A nanobody against a Rhodobacterales lysozyme inhibitor

The binder covers a stretch of beta strands and adjoining loops on a lysozyme inhibitor from Rhodobacterales. Aromatic and aliphatic side chains share this surface with threonines, charged groups and exposed backbone. Every structure here is a computed model of the complex, and every binding outcome is a prediction, with nothing measured.

Target sequence: MIRSVLICGLMLGAEAAQADIKSADVKMAEYICDRDVRLSVVYINSDGPEAFAVMQIEGRLVALETVRSGSGALYAEIGKNDTGYNWFTKGDEALLGHGNTEGTTILPGCHTAG

Starting nanobody: QVQLVETGGGLVQAGGSLRLSCAASGNISGVYETGWYRQAPGKQRELVAAITTKGFERYADSVQGRFTISRDNAKNAVYLQMNSLTPEDTAVYFCNAKKWIGPRLFDVESYWGQGTQVTVSS

The two are predicted to dock like this:
Amino acid sequence: MIRSVLICGLMLGAEAAQADIKSADVKMAEYICDRDVRLSVVYINSDGPEAFAVMQIEGRLVALETVRSGSGALYAEIGKNDTGYNWFTKGDEALLGHGNTEGTTILPGCHTAG
Amino acid sequence: QVQLVETGGGLVQAGGSLRLSCAASGNISGVYETGWYRQAPGKQRELVAAITTKGFERYADSVQGRFTISRDNAKNAVYLQMNSLTPEDTAVYFCNAKKWIGPRLFDVESYWGQGTQVTVSS
Repeated sequence: MIRSVLICGLMLGAEAAQADIKSADVKMAEYICDRDVRLSVVYINSDGPEAFAVMQIEGRLVALETVRSGSGALYAEIGKNDTGYNWFTKGDEALLGHGNTEGTTILPGCHTAG
Repeated sequence: QVQLVETGGGLVQAGGSLRLSCAASGNISGVYETGWYRQAPGKQRELVAAITTKGFERYADSVQGRFTISRDNAKNAVYLQMNSLTPEDTAVYFCNAKKWIGPRLFDVESYWGQGTQVTVSS
């Protein structure tokens, strides 16, 4: 007949989630597109499966992440449920689209400037 | 105004081939991309393949390696060679042209053909 209330203080070790990026490769590219439109792109790649692009489009920074693609790299604007900008690259060529991946190409003929 | 006329649809056995043609006419100045979309019953219209006037090609993952888009600038025509067809390719296929109509990035219009039926029987 003894119920000792042993409240052992729960030490909840808050294990910090560590995003361990072993290396990151940041590359800048300049594109000249049809109608002499210029686009600057920063590509951010890691050893993991994730790859990103950041572009300035009409005075706004647009962040994009890779999605599945069969014959090149397709980047879709983050947080837009595939309704924002998309950037399709193949070698030194690219085009800019808007809408889902079945959406409208809005700026074709982009080539790296060197 | 851009008018698009599709030809080449029909019924074909699985494993077979078809070639679609899309002829563009009217005020085609400023058209920068022509392509093919398809829509099966109860599904959303989806891109199949597109080609820019400078020859940059795009393909849906589901058709990569089986379908080839090409263009003939002299005829203002775009073609879709469809090989190794399966029943999942059954759909109405629409030609689409994208045209700049002004200087701003989103000053673009799409023009659509009437569509051509492709039916792949097993």

Residues are numbered sequentially along each chain, without an antibody numbering scheme. At the start, the binder's CDR1 sits by target Thr105 and Pro108, CDR2 covers target Phe88 and Leu95, and CDR3 reaches from target Arg35 to His98 and Ile106. Each step makes a pair of mutations in the reference, the best design so far.

1. With p.Lys54Gly and p.Phe56Leu, both in CDR2, predicted binding is stronger. Binder Leu56 keeps the phenylalanine's contacts with target Phe88, Lys90, Glu93 and Leu95 and adds Ala94, so a smaller, flexible hydrophobe may settle better here. Gly54 gives up a salt bridge to target Asp34, and binder Glu57 loses its backbone hydrogen bond to target Lys90. Neither mutation can be credited alone, and both enter the reference.

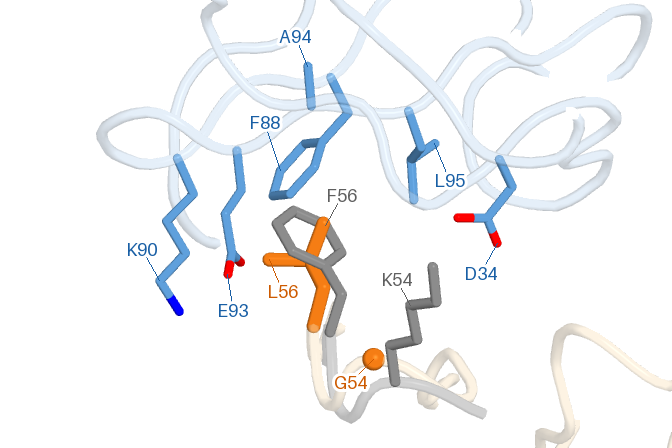
Binder p.Phe56Leu and p.Lys54Gly near target Asp34, Phe88, Lys90 and Leu95, with old side chains gray, new ones orange and target residues blue. Throughout, dashed lines are the polar contacts of just the one model drawn; only those that persist from model to model count as bonds in the text.

2. The pair p.Tyr32Met in CDR1 and p.Val108Trp in CDR3 ranks far lower. In the reference, binder Tyr32 lies against target Thr105, Ile106 and Pro108 and hydrogen-bonds to the Thr105 backbone, while binder Val108 touches target Ile106. The mutant cannot be placed reliably, so losing the ring and crowding by tryptophan are only possible causes. The reference stays.

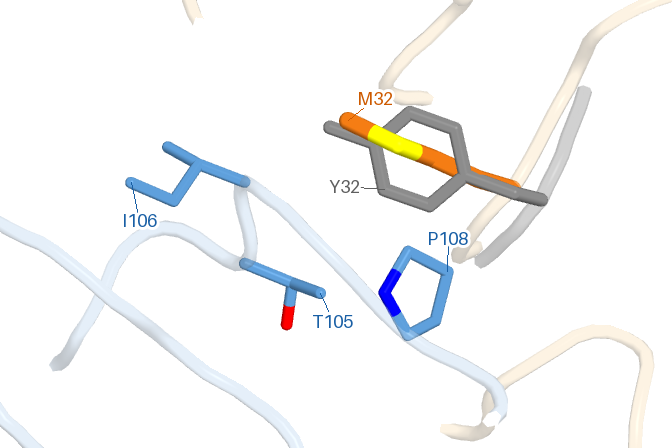
Binder p.Tyr32Met beside target Thr105, Ile106 and Pro108.

3. Combining p.Arg58Lys in CDR2 with p.Phe106Gly in CDR3 is predicted to be deleterious. Binder Lys58 preserves the arginine's contacts with target Phe88 and Leu95 and its hydrogen bond to Thr105, while a bond to the target backbone moves from Glu102 to Gly103. Glycine leaves nothing where binder Phe106 met target Tyr85, His98 and Ile106, which looks like the greater cost. Neither mutation is kept.

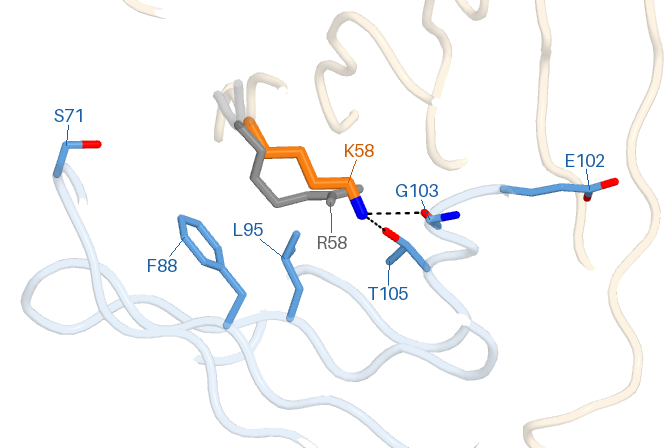
Binder p.Arg58Lys among target Phe88, Leu95, Glu102, Gly103 and Thr105.

4. After p.Leu56Ile and p.Arg58Leu, predicted binding is much weaker. Binder Ile56 retains only target Leu95, and binder Leu58 only target Phe88. Isoleucine branches closer to the backbone than leucine and may not reach across the same patch. Arginine offers a greasy stem and a polar tip, whereas leucine cannot make its hydrogen bonds to target Glu102 and Thr105. The pair is dropped.

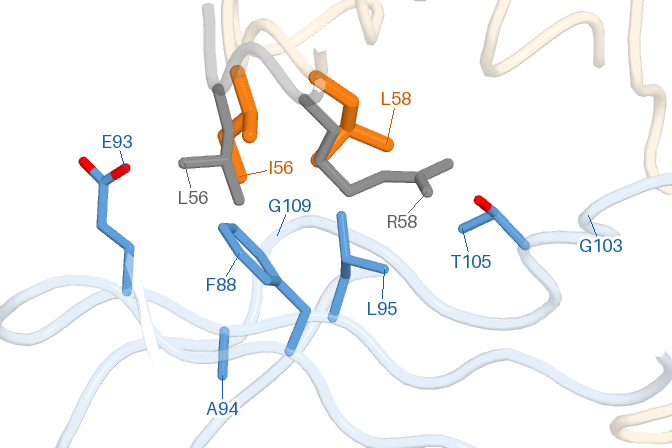
Binder p.Leu56Ile and p.Arg58Leu with target Phe88, Ala94, Leu95 and Thr105.

5. A design carrying p.Leu105Phe and p.Phe106Val in CDR3 is far inferior by the score and is discarded. Binder Phe105 keeps the leucine's contacts with target Glu58, Leu96, Ile106 and Leu107, adding Val37, Ile57 and a backbone hydrogen bond to Glu58. Binder Val106, however, holds only target His98, losing Tyr85 and Ile106. Extra contact at one position apparently does not pay for removing the ring next door, though the larger residue at 105 could carry its own cost.

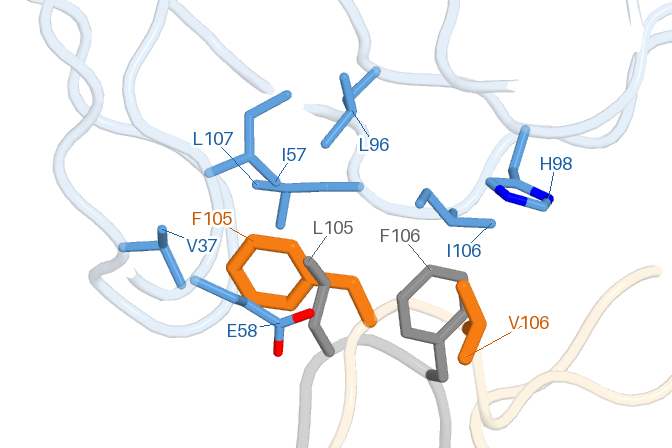
Binder p.Leu105Phe and p.Phe106Val with target Val37, Ile57, Glu58, His98 and Ile106.

6. Together, p.Leu56Ala and p.Val108Ile rank much lower. Binder Ile108 touches target Ile106 just as valine does. Binder Ala56 has no lasting hold on the target, and neighboring Arg58 loses target Phe88 and its bond to the Glu102 backbone. A methyl group is probably too short to cover this patch, and the reference is unchanged.

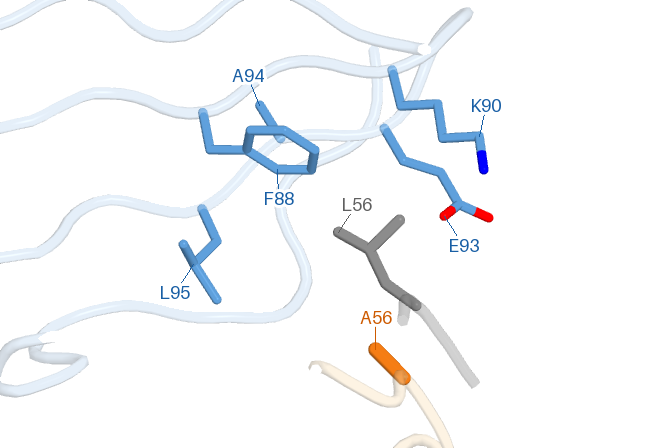
Binder p.Leu56Ala facing target Phe88, Lys90, Glu93, Ala94 and Leu95.

7. The mutations p.Tyr59Ile in CDR2 and p.Leu105Asn are predicted to be strongly deleterious and are left behind. Binder Tyr59 only grazes target Ser71 in the reference, while binder Leu105 rests among target Glu58, Leu96, Ile106 and Leu107. A polar amide seems ill suited to that mostly hydrophobic setting, but the mutant yields no trustworthy model to check this against.

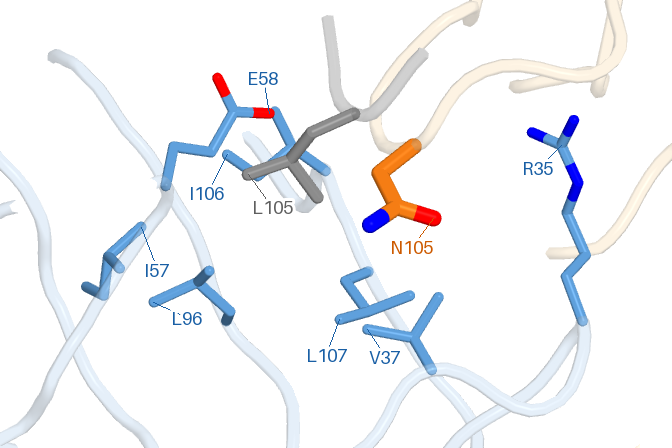
Binder p.Leu105Asn near target Glu58, Leu96, Ile106 and Leu107.

8. With p.Tyr59Asp and, in CDR3, p.Trp100Gln, the design ranks higher. Where tyrosine hardly touched, binder Asp59 hydrogen-bonds to target Ser71 and its backbone, and pairs backbone to backbone with target Gly70. A short carboxylate plausibly suits this small, polar loop. Binder Gln100 keeps target Arg35 but gives up the tryptophan's contacts with Asp34 and Pro108, and binder Glu57 regains its bond to target Lys90. The aspartate is the likelier contributor, though it is not tested alone. This becomes the reference.

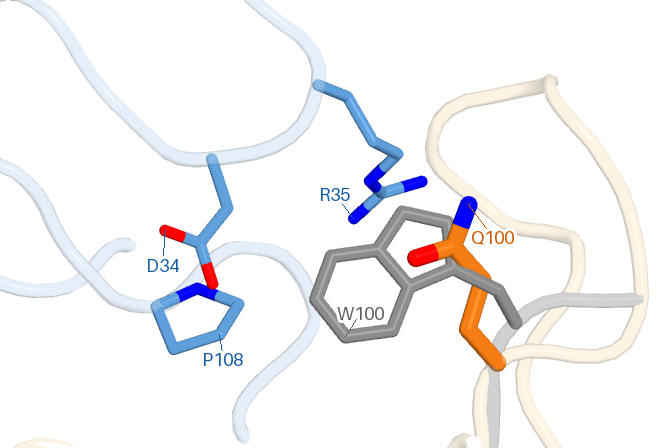
Binder p.Trp100Gln beside target Asp34, Arg35 and Pro108.

9. Introducing p.Leu56Phe with p.Gly102Val in CDR3 makes predicted binding far weaker. No dependable arrangement of the complex emerges. Phenylalanine at binder position 56 is compatible with the starting complex, so suspicion falls on replacing binder Gly102, which only brushes target Arg35. Glycine may allow a loop shape that valine resists. Both mutations are set aside.

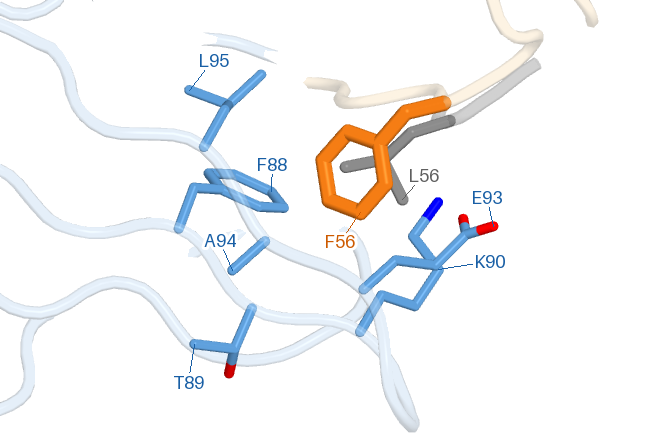
Binder p.Leu56Phe with target Phe88, Lys90, Glu93, Ala94 and Leu95.

10. The combination of p.Thr52Ala in CDR2 and p.Leu105Ile is much inferior by the score. Binder Thr52 has only a glancing touch on target Leu95 and Pro108, which alanine loses. Binder Ile105 keeps target Glu58 and Ile106 but no longer reaches Leu96 or Leu107. The isomers are similarly hydrophobic, suggesting that shape matters here. The reference stands.

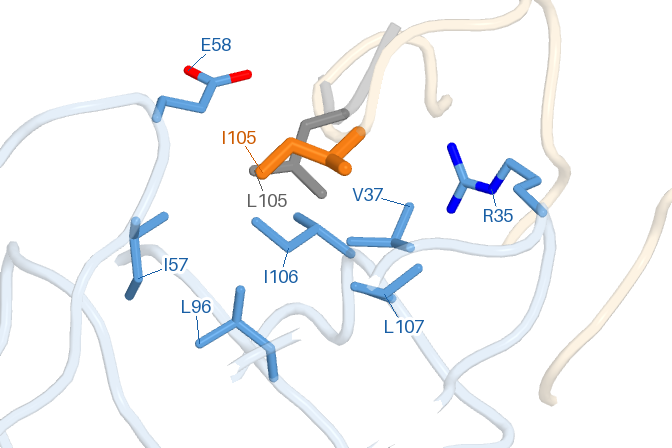
Binder p.Leu105Ile among target Glu58, Leu96, Ile106 and Leu107.

11. Pairing p.Glu33Asp in CDR1 with p.Arg58Met ranks far lower. In the reference, binder Glu33 and Arg58 both hydrogen-bond to target Thr105, and the arginine also bonds to the target Gly103 backbone. Aspartate may fall short, and methionine lacks a polar tip. With the mutant's placement uncertain, these remain inferences, and neither mutation is retained.

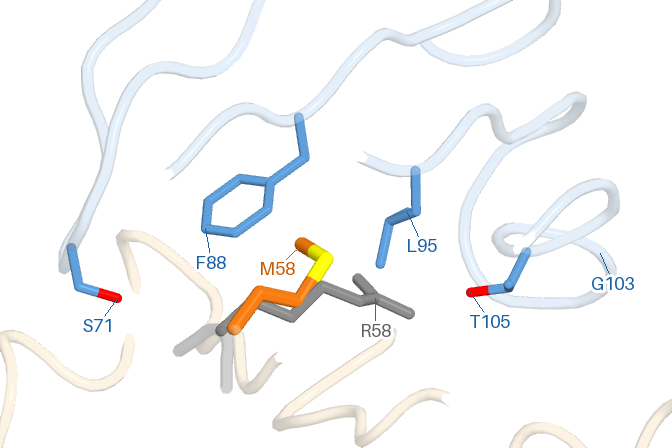
Binder p.Arg58Met near target Phe88, Leu95, Gly103 and Thr105.

12. For p.Tyr32Val with p.Asp59Gln, predicted binding is weaker. Binder Val32 still meets target Pro108 but loses the tyrosine's packing and hydrogen bond at Thr105. Binder Gln59 stays on target Gly70 and Ser71, although its hydrogen bonds now come only from its backbone. Either the lost ring or the lost carboxylate could account for the decline, and the reference keeps both.

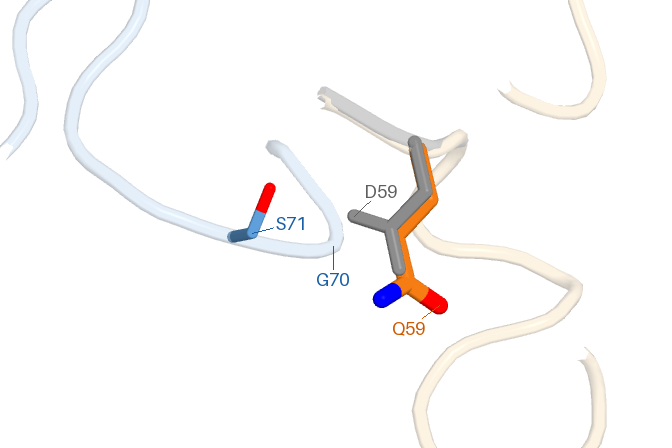
Binder p.Asp59Gln beside target Gly70 and Ser71.

13. The CDR3 mutations p.Lys98Asn and p.Gly102Tyr are predicted to be highly deleterious. Binder Lys98 lies along target Thr104 and Thr105, which the shorter asparagine only skims. Binder Tyr102 finds no stable partner, and nearby Leu105 shifts its contacts from target Glu58 toward Arg35 and Val37. Reduced cover of the threonines and a distorted loop are both plausible causes. The design is not carried forward.

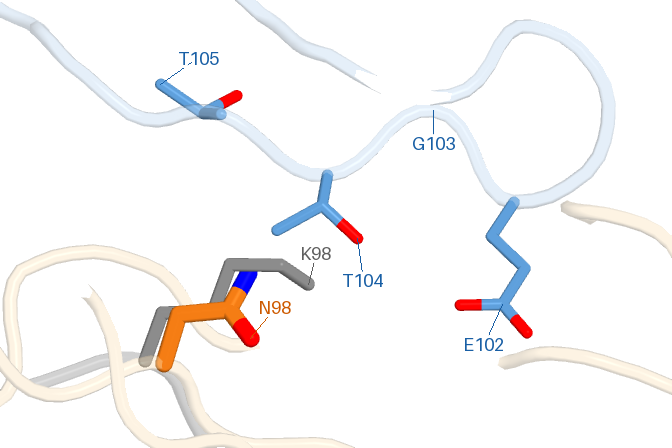
Binder p.Lys98Asn by target Glu102, Gly103, Thr104 and Thr105.

14. Making p.Glu33Gln and p.Lys98His is predicted to be about neutral. Binder Gln33 keeps the hydrogen bond to target Thr105, so that bond seems not to need a charge. Binder His98 rests against target Thr104 and bonds to the Thr105 backbone, while binder Arg58 loses its hold on target Leu95 and Thr105. Gains and losses may cancel, and the reference remains.

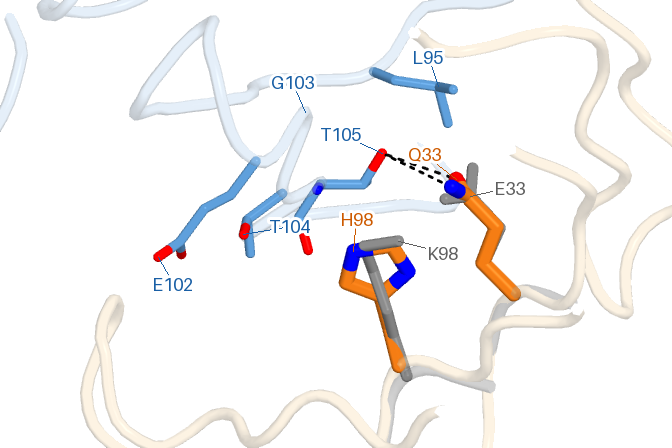
Binder p.Lys98His and p.Glu33Gln with target Leu95, Thr104 and Thr105.

15. When p.Leu56Phe accompanies p.Phe106Gly, the design ranks much lower and is dropped. Binder Phe56 touches the same target residues as leucine, so the contacts reveal no penalty there. Binder Gly106 again leaves target Tyr85, His98 and Ile106 without their partner ring, and binder Leu105 also slips off target Ile106. As in steps 3 and 5, the missing aromatic side chain is the likeliest explanation.

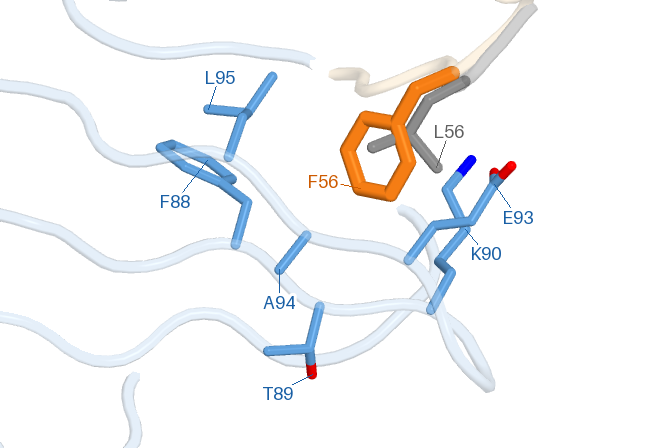
Binder p.Leu56Phe facing target Phe88, Lys90, Ala94 and Leu95.

16. The design with p.Tyr32Phe and p.Lys98Phe is superior by the score. Binder Phe32 keeps a ring against target Thr105 and Pro108, giving up the tyrosine's hydrogen bond. Binder Phe98 covers target Thr104 and Thr105 as lysine did, perhaps burying their methyl groups better without bringing a charge along. Binder Pro103 gains a backbone hydrogen bond to target Arg35, and binder Val108 meets target Thr104. The mutations share the credit and join the reference.

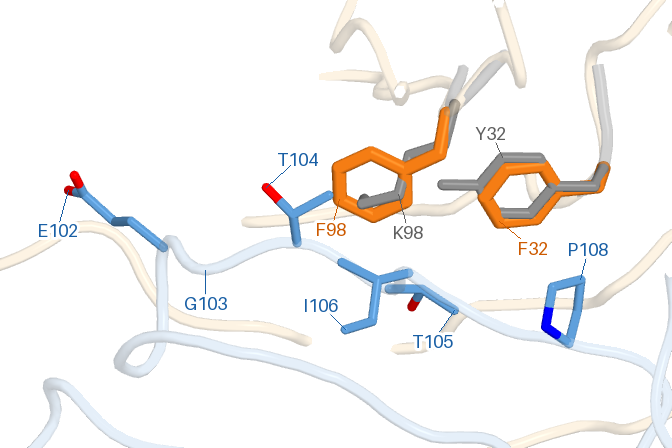
Binder p.Lys98Phe and p.Tyr32Phe around target Thr104, Thr105 and Pro108.

17. Predicted binding with p.Leu56Ser and p.Asp59Val is far weaker. The binder shifts on the target: its Ser56 leaves the patch around target Phe88 and Leu95 and merely grazes target Asp34, while its Val59 makes none of the aspartate's bonds to target Gly70 and Ser71. CDR2 seems to have lost both a hydrophobic and a polar anchor. The reference is retained.

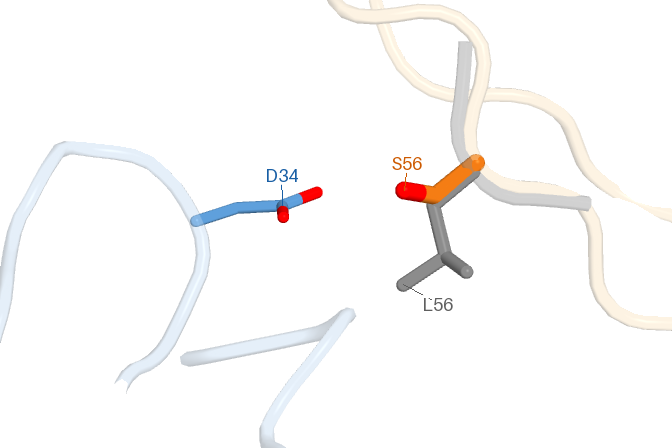
Binder p.Leu56Ser near target Asp34, with the old binder laid onto the new pose.

The best design overall comes from step 16 and ranks far above the start, with a confidently modeled interface. It carries p.Tyr32Phe, p.Lys54Gly, p.Phe56Leu, p.Tyr59Asp, p.Lys98Phe and p.Trp100Gln.

Final nanobody: QVQLVETGGGLVQAGGSLRLSCAASGNISGVFETGWYRQAPGKQRELVAAITTGGLERDADSVQGRFTISRDNAKNAVYLQMNSLTPEDTAVYFCNAFKQIGPRLFDVESYWGQGTQVTVSS

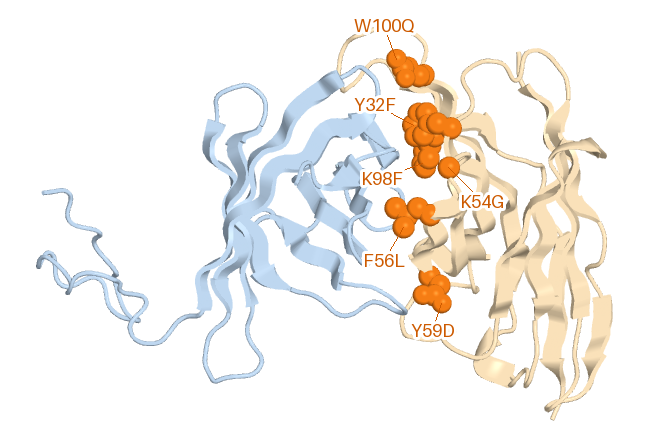
The whole final complex, with the target pale blue, the binder pale orange and side chains that differ from the start as orange spheres.

The predictions favor well-shaped hydrophobic side chains on this target's strands. At binder position 56 that means leucine, or possibly phenylalanine, over target Phe88 and Leu95. In CDR3 it means Leu105 against target Ile106 and Leu107, and Phe106 against target Tyr85 and His98. Rings at binder positions 32 and 98 suit the stretch from target Thr104 to Pro108.

The favored polar partners are a long, basic side chain at binder position 58 and glutamate or glutamine at 33, both bonding to target Thr105, plus aspartate at 59 for the target's Gly70 and Ser71 loop.

Because mutations come in pairs, the cautions are inferences. The predictions argue against small or beta-branched residues at binder position 56, replacing Leu105, removing the ring at 32 or 106, purely nonpolar side chains at 58 or 59, and bulk in place of Gly102.